# Shaping a minibinder for a Mytilus gag-domain protein

Target, a sequence from a Mytilus retrotransposon gag domain-containing protein: MDPTKILTKFKGDFTENPSRWWKLFENFVSLYYDESKFCNAFPLFLEENAQIWYNRLSEDVTKCRNNLKCEFLKKYEFSSGQNFQTSTELINISQREEESVSEYINRLHVLSENHNYGEQFTLWKLRNECKPELMRQMAFGKWPETVAEAENRLRSVEATSKCLREEDQKRI

Starting binder, a 67-residue minibinder: SLEERAKRIYKKQGDKNRQFQKLALQIAKRIDELERELSSGGSSSSEIRREIANLTRKAQQLLDFLE

Co-folded model of the target and the binder:
């Protein structure tokens, strides 16, 4: 019997639904294989990037069904449940009109932690989604490589912008 | 395409920025869904075009940042 005629192989290119595929694999093993062969059968249904990922796993992971499931879903699952609403929040979060740089960074950190994003998400958002006046001032020079450096520079630019607005208001 | 660009970055970087690479592919997938919806026609064409433009801009910014 050719098992690949029954279950499509998992490529690992992040366009596949890993939770659905895992369930299909579980059903396949229960119908056509002995349960004791579950972990041994798993790599037979991988190809391309997924096979590369599997080959890097430790024996402790590849020999334990629960560990294998956990690592597979950690690698390939996009946010589930409120998937696109959550992604829309991540995509569209930007600095608000009355929001300081520090307040914006705090919101970015909360969102980043809730979704296991790292410092790179915060840097991406600071680079592209601060207030236009800050973005114009930051367009000159090399962008900072850490959130700490970016915050320091953005706070300096913010203070300068506030000072200029206060001078304009005095000239009424 | 944005999906092909995201896949090239993944091949170069492997597991670096894995969550960011997943987000880029999710955005590309959503753009493809909206483009198919636009081809079907309907009364929401201007809203769909605006969302495609927004997502395309964000995906380009994200991929530029990753490179």
């Amino acid at each position: 019997m050719d098992p690949t005629k029954i279950l499509t192989k998992f490529k690992g290119d992040f366009t596949e639904n890993p939770s659905r595929w895992w369930k299909l694999f579980e059903n396949f093993v229960s119908l056509y294989y002995d349960e004791s062969k579950f972990c041994n059968a798993f790599p037979l249904f991988l190809e391309e990037n997924a096979q590369i990922w599997y080959n890097r796993l430790s024996e402790d992971v590849t020999k334990c069904r629960n560990n294998l499931k956990c690592e597979f879903l950690k690698k390939y699952e996009f946010s589930s449940g409120q998937n696109f609403q959550t992604s829309t929040e991540l995509i569209n979060i930007s600095q608000r009109e009355e929001e300081s740089v520090s307040e914006y960074i705090n919101r970015l950190h909360v969102l980043s932690e809730n979704h296991n994003y790292g410092e790179q998400f915060t840097l991406w958002k600071l680079r592209n989604e601060c207030k236009p006046e800050l973005m114009r001032q930051m367009a000159f020079g090399k962008w900072p490589e850490t959130v700490a450096e970016a915050e320091n520079r953005l706070r300096s630019v913010e203070a300068t912008s506030k000072c200029l607005r206060e001078e304009d208001q005095k000239r009424i | 395409s944005l999906e092909e660009r995201a896949k090239r970055i993944y091949k170069k970087q492997g597991d670096k920025n894995r969550q960011f690479q997943k987000l880029a592919l999710q955005i590309a997938k959503r753009i493809d869904e909206l483009e198919r919806e636009l081809s079907s026609g309907g009364s929401s064409s201007s809203e769909i075009r605006r969302e495609i433009a927004n997502l395309t801009r964000k995906a380009q910014q994200l991929l530029d940042f990753l490179e």

The binder meets the target mainly through its second and third helices. Helix 2 runs across the target's F14, F78, F84, I91 and Y117, while helix 3 lies along I91, W124 and N128, so much of the site is aromatic or aliphatic.

All structures and binding effects here come from computation, not measurement. Each step makes replacements in the template, the best design so far. Replaced positions always belong to the binder.

## Step 1: E to Q at position 33

Q: E33, in helix 2, makes no lasting contact with the target. Would glutamine give us a better binder?

A: No, the prediction is an equivalent binder. Q33 stays clear of the target too, which probably explains why losing the charge matters little. The template stands.

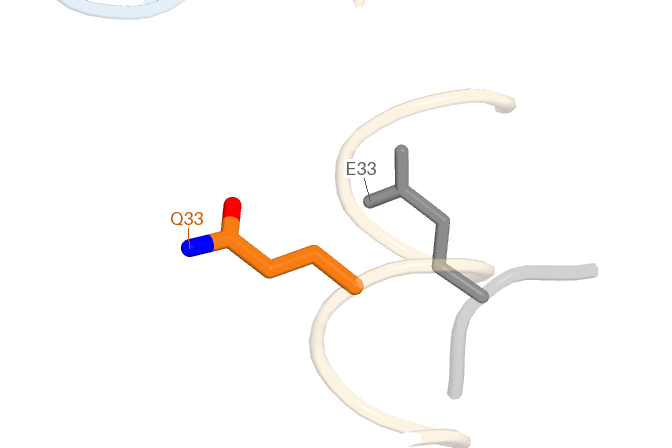
E to Q at position 33, with no target residue near enough to draw; close-ups show old side chains in gray, new ones in orange and target residues in blue. These views use one predicted model apiece and draw its polar contacts as dashes; some don't hold up in repeat predictions, and the text doesn't count them.

## Step 2: Q to S at position 61

Q: Q61, in helix 3, rests against the target's N128. How does serine fare here?

A: It fares better in the prediction and becomes the template. S61 still touches N128 and adds a hydrogen bond to the target's W124. The short side chain seems to place its hydroxyl well for that bond.

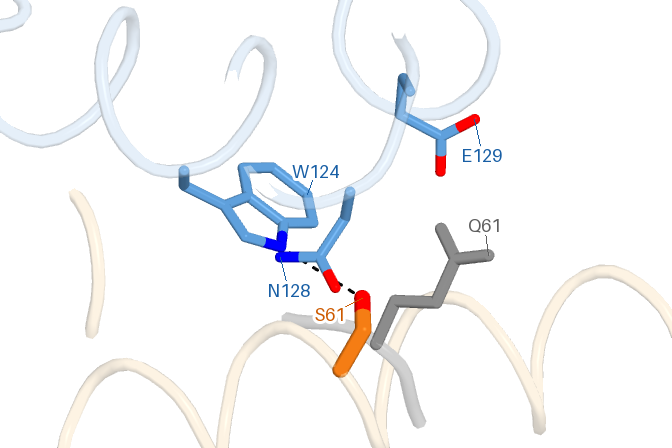
Q to S at position 61, beside the target's W124, N128 and E129.

## Step 3: F to W at position 20, K to L at position 29, L to D at position 55

Q: In helix 2, F20 sits among the target's Y117, Q120, F121 and W124, and K29 touches its T15. In helix 3, L55 meets its I91. Does this variant at least match the template?

A: No, it is predicted to fall far short, with no reliable binding arrangement. Tryptophan may crowd its neighbours, or aspartate may suit the nonpolar I91 poorly, but the effects cannot be separated. We keep the template.

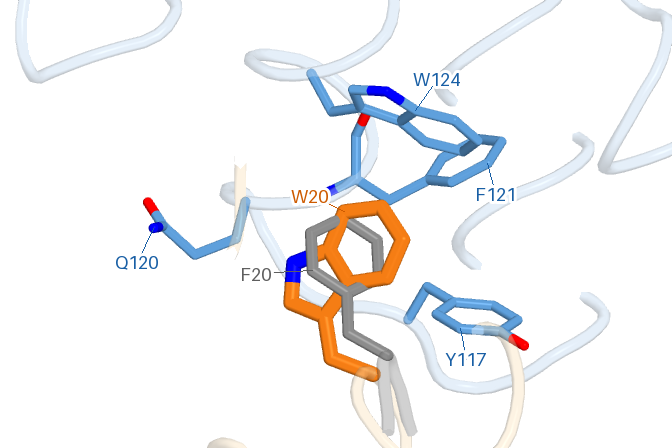
F to W at position 20, overlaid near the target's Y117, Q120, F121 and W124.

## Step 4: F to E at position 20, F to E at position 65

Q: Both phenylalanines touch the target's Q120 and W124, and F65, in helix 3, also meets its L123. Do glutamates bind more tightly?

A: No; predicted binding is far weaker, and the binder's placement becomes uncertain. Putting charges on a largely nonpolar surface could be costly, though this step cannot say which position matters. The template stays.

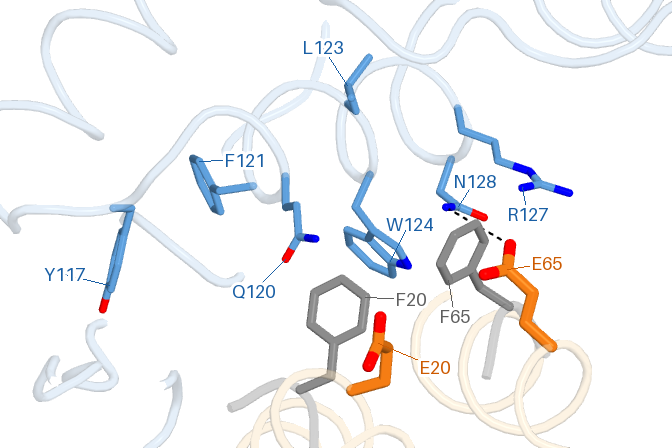
F to E at positions 20 and 65, with the target's Y117, F121, L123 and W124.

## Step 5: E to Q at position 33

Q: With S61 in place, E33 still has no steady partner on the target. Would glutamine now give a better binder?

A: No, an equivalent one is predicted, and we leave it aside. Q33 just grazes the target's S80, while the binder's D15 loses its salt bridge to the target's K75. Neither change appears to count for much.

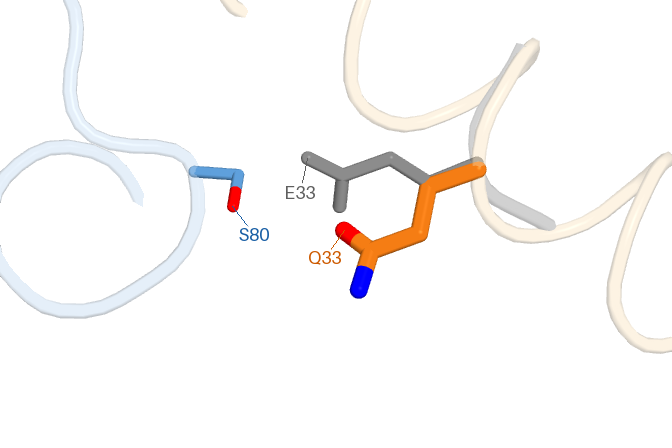
E to Q at position 33, near the target's S80.

## Step 6: L to Y at position 62

Q: L62, in helix 3, leans on the target's W124. How does tyrosine fare?

A: It fares far worse in the model, which finds no dependable complex. A larger, rigid ring with a polar tip is probably hard to accommodate in this template. Leucine stays.

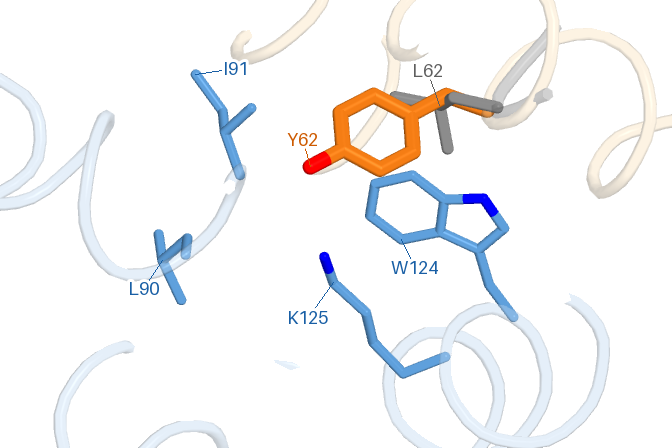
L to Y at position 62, overlaid near the target's L90, I91, W124 and K125.

## Step 7: K to A at position 29

Q: K29, in helix 2, brushes the target's T15. Does alanine do at least as well?

A: Yes, it is predicted to match the template, which we keep. A29 no longer reaches the target, suggesting that the lysine's contact contributes little.

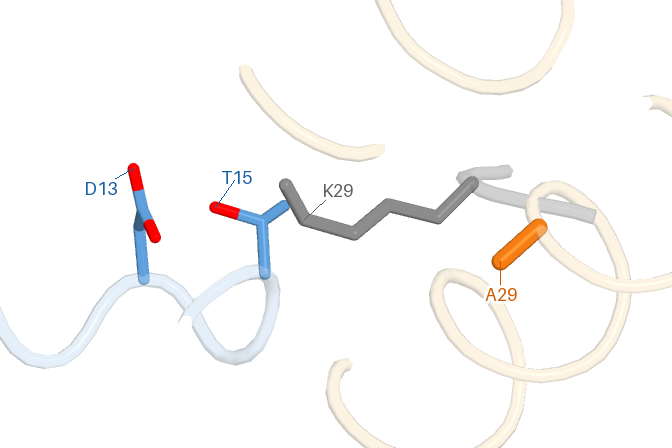
K to A at position 29, near the target's D13 and T15.

## Step 8: D to F at position 15

Q: D15, in the loop after helix 1, forms a salt bridge with the target's K75. Does phenylalanine bind more tightly?

A: No, predicted binding is essentially unchanged. F15 finds no steady partner, and the binder shifts, parting its Y10 from the target's N49 and its R18 from K75. The salt bridge looks dispensable, but with no gain the template remains.

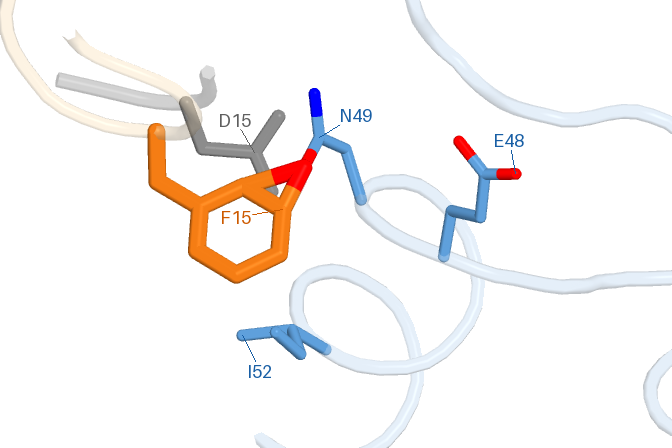
D to F at position 15, with the target's E48, N49 and I52.

## Step 9: L to E at position 62

Q: We return to L62, against the target's W124. Would glutamate give a better binder?

A: No, a far worse one is predicted, with no trustworthy placement. Burying a carboxylate beside tryptophan would cost it its water and sacrifice a hydrophobic contact. Together with step 6, this suggests that both size and polarity matter here. We keep leucine.

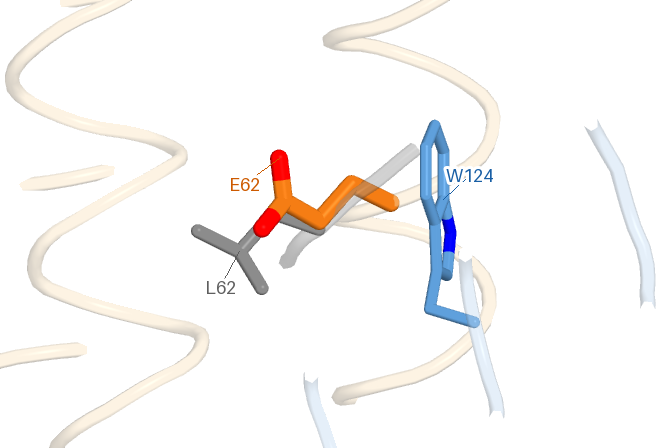
L to E at position 62, beside the target's W124.

## Step 10: F to E at position 20

Q: F20 lies among the target's Y117, Q120, F121 and W124. How does glutamate fare as the only replacement?

A: It fares better in the prediction and joins the template. E20 still touches Y117 and hydrogen-bonds to the backbone of F121, while the binder's Q19 gains a bond to the backbone of the target's H115. Backbone NH groups can satisfy a carboxylate, which may explain the gain. The loss in step 4 now points to position 65.

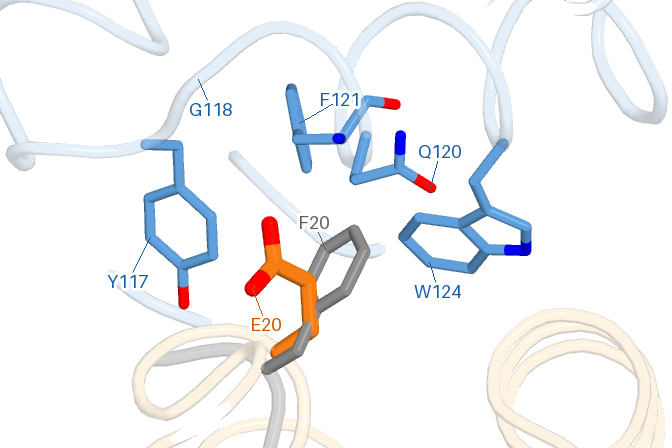
F to E at position 20, with the target's Y117, G118, Q120, F121 and W124.

## Step 11: S to L at position 61

Q: S61 hydrogen-bonds to the target's W124. Does leucine at least match it?

A: No, it is predicted to fall far short, leaving the complex ill-defined. Leucine cannot make that bond, and its branched shape may fit less easily than serine or the original flexible glutamine. Serine stays.

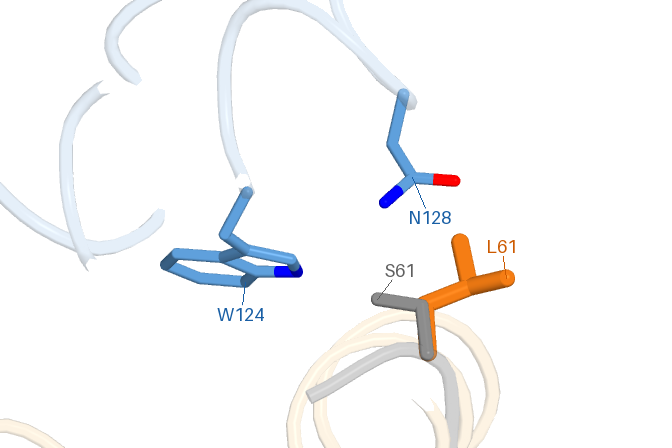
S to L at position 61, near the target's W124 and N128.

## Step 12: E to K at position 20, L to M at position 25, Q to E at position 26

Q: Along helix 2, E20 touches the target's Y117 and bonds to its F121 backbone, L25 meets its F14, and Q26 lies against its F78 and F84 while hydrogen-bonding to S87. Does this variant bind more tightly?

A: No; modelled binding is far weaker, with no convincing arrangement. Lysine cannot accept hydrogen bonds as glutamate does, and E26 would put a charge beside aromatic rings. No single replacement can be blamed, and none is kept.

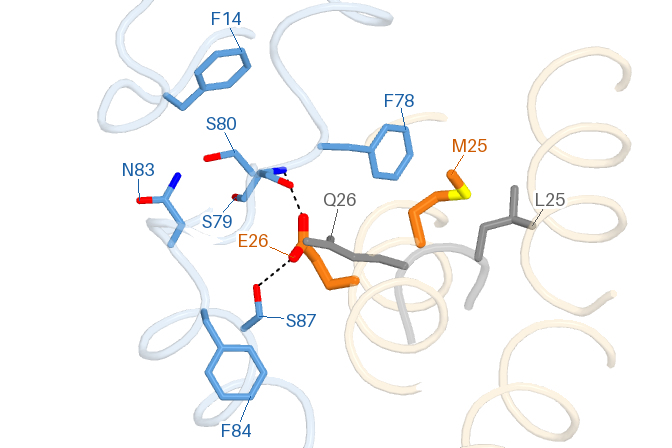
L to M at position 25 and Q to E at position 26, with the target's F14, F78, F84 and S87.

## Step 13: Y to K at position 10, Q to Y at position 19, L to Y at position 62

Q: Y10, in helix 1, touches the target's F14 and hydrogen-bonds to its K75. Q19, in helix 2, bonds to its H115 backbone and Y117, and L62 meets its W124. Would these replacements give a better binder?

A: No, a worse one is predicted, so the template holds. K10 loses touch with the target, Y19 meets E77, N116 and Y117, and Y62 contacts I91 and W124. The binder's E20 loses its bond to F121. Lost hydrogen bonds may outweigh the new packing. Tyrosine can evidently sit at 62 in this setting, though nothing shows that it helps.

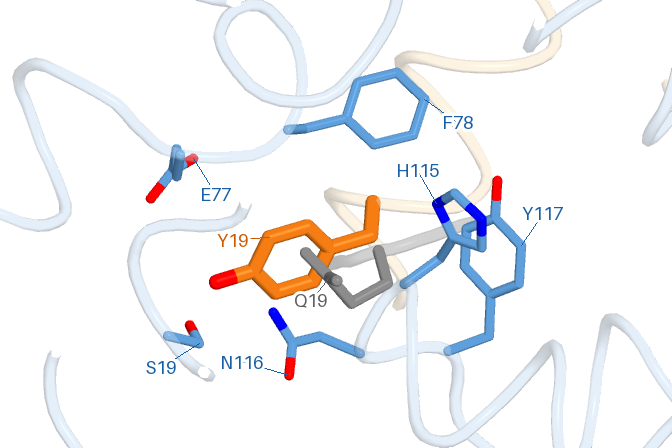
Q to Y at position 19, with the target's E77, H115, N116 and Y117.

## Step 14: Q to Y at position 19

Q: Q19 hydrogen-bonds to the target's H115 backbone and, through its own backbone, to Y117. How does tyrosine fare alone?

A: It fares worse in the prediction and is set aside. Y19 lies against N116 and Y117, and the binder's K11 reaches the target's I52. Both hydrogen bonds are gone, and here the new contacts apparently do not make up for them.

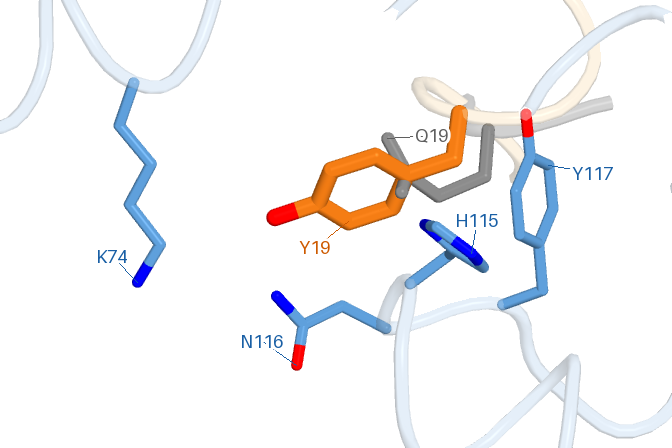
Q to Y at position 19, near the target's K74, H115, N116 and Y117.

## Step 15: K to P at position 11, L to Q at position 55, F to Y at position 65

Q: K11, in helix 1, only grazes the target's N49. L55 meets its I91, and F65 covers its Q120, L123 and W124. Does this variant at least match the template?

A: No, it is predicted to fall far short, without a credible bound position. Proline can disrupt a helix, and the other replacements add polar groups at hydrophobic contacts. Any of them could be responsible, and the template stays.

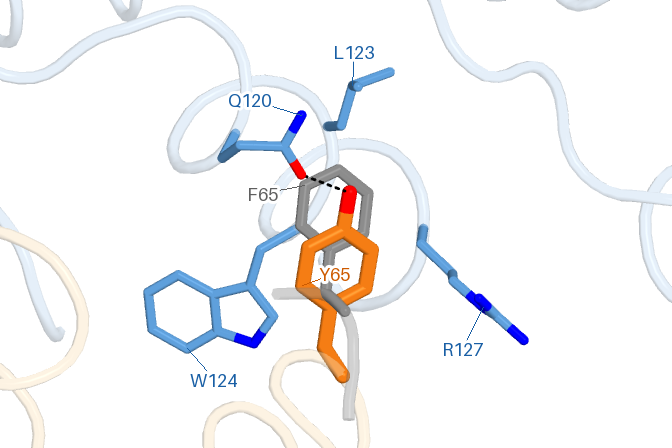
F to Y at position 65, with the target's Q120, L123, W124 and R127.

## Step 16: R to Y at position 18

Q: R18, at the start of helix 2, lies against the target's K75. Does tyrosine bind more tightly?

A: No, predicted binding is essentially unchanged. Y18 keeps the K75 contact, so the ring seems simply to stand in for arginine. The binder's K7 gains a salt bridge to the target's E48, without evident benefit. We keep the template.

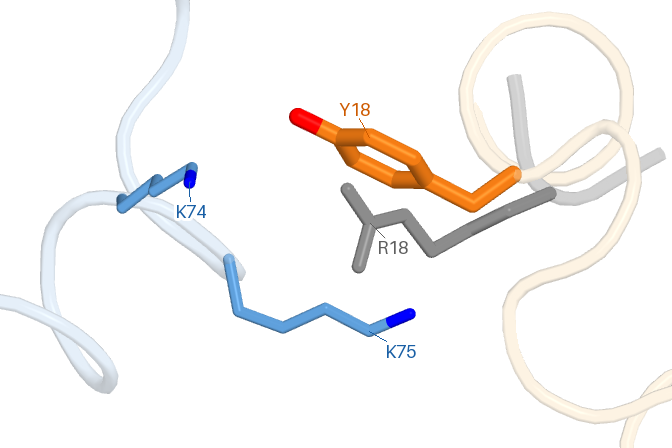
R to Y at position 18, beside the target's K74 and K75.

## Step 17: Q to Y at position 19, K to M at position 29, E to Q at position 33

Q: Q19 bonds to the target's H115 and Y117, K29 touches its T15, and E33 has no steady partner. Would these replacements together give a better binder?

A: Yes, a better one is predicted, and it becomes the template. Y19 lies against N116 and Y117, while M29 and Q33 both reach the target's F84. The binder's Q26 and S61 add packing against S87 and W124 respectively, although E20 loses its bond to F121.

Uncharged side chains plausibly suit F84. Since Y19 alone was worse and Q33 alone neutral, M29 is a tempting explanation, but it is never tested alone, so the credit belongs to the combination.

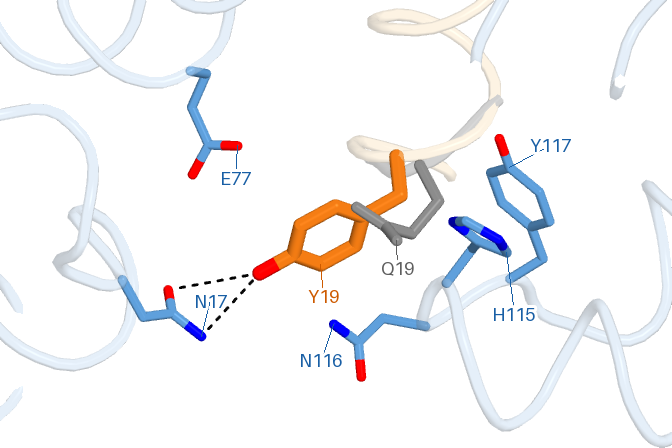
Q to Y at position 19, with the target's E77, H115, N116 and Y117.

## Step 18: Q to L at position 21

Q: Q21, in helix 2, has no lasting contact with the target. How does leucine fare?

A: It fares better in the prediction and is carried forward. L21 makes no steady contact either, and the binder's N17 and S61 lose interactions with the target's Q120 and N128 respectively. The contacts do not explain this gain.

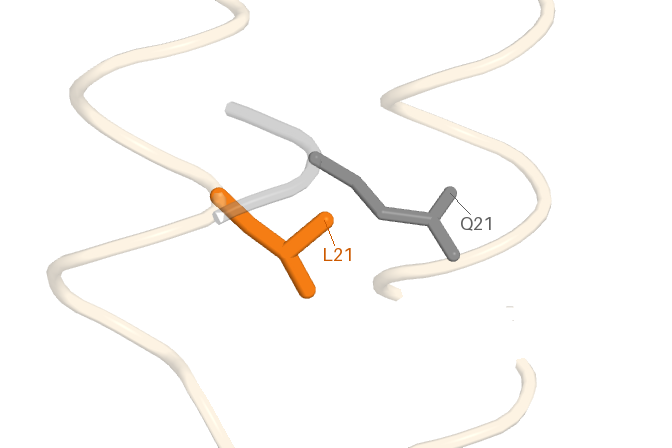
Q to L at position 21, with no target residue near enough to draw.

## Step 19: N to H at position 17, R to F at position 18

Q: The loop residue N17 just brushes the target's Q120, and R18 now only skims its N49. Does this variant at least match the template?

A: Yes, it is predicted to surpass it and becomes the template. H17 settles against Q120, and F18 nestles among the target's F14, K75 and Y76. The binder's K7 and L21 now reach F14, and D15 meets N49. Fuller coverage of this aromatic patch is a likely reason, though neither replacement is isolated, and tyrosine at 18 was neutral in an earlier template.

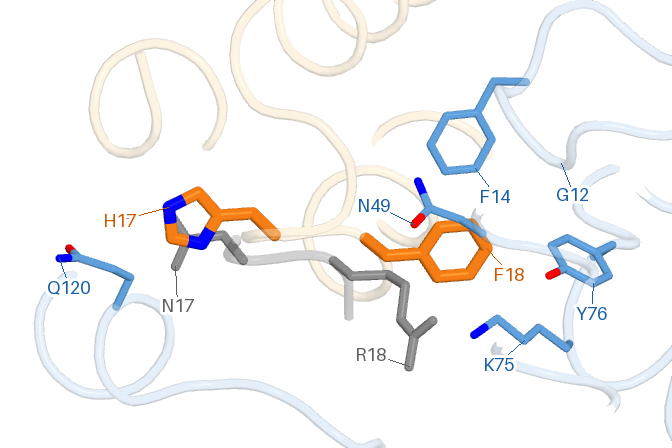
N to H at position 17 and R to F at position 18, with the target's F14, K75, Y76 and Q120.

## What this target wants

The best design overall comes from step 19: SLEERAKRIYKKQGDKHFYELKLALQIAMRIDQLERELSSGGSSSSEIRREIANLTRKAQSLLDFLE

It carries H17, F18, Y19, E20, L21, M29, Q33 and S61. It is predicted to be far better than the starting binder, and its interface is modelled with confidence.

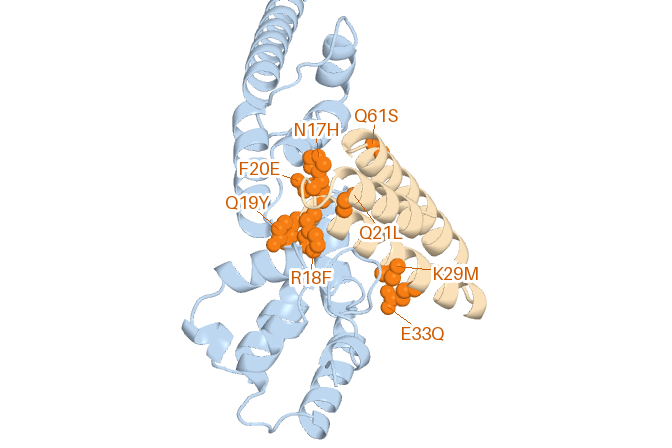
The whole final complex, with the target in pale blue, the binder in pale orange and side chains that differ from the start as orange spheres.

On helix 3, the predictions favor leucine at 62 and phenylalanine at 65 against the target's W124, with a small hydrogen-bonding side chain at 61. The binder's N54 and K58 bond to the target's N92, though neither is varied here.

On helix 2, they favor broad, mostly uncharged coverage. The binder's F18, L21 and L25 gather around the target's F14, L23 and I27 meet its I91, and Q26, M29 and Q33 span its F78 and F84. Position 20 is an exception: glutamate is preferred to phenylalanine, and in the final model it bonds to the backbone of the target's G118. Tyrosine at 19 is favored only in combination, and the binder's salt bridge from D15 appears optional.

The predictions argue against glutamate or tyrosine at 62, leucine at 61 and glutamate at 65. Polar residues at 55, lysine or tryptophan at 20, glutamate at 26 and proline in helix 1 also call for caution, although each fares poorly only as part of a group of replacements.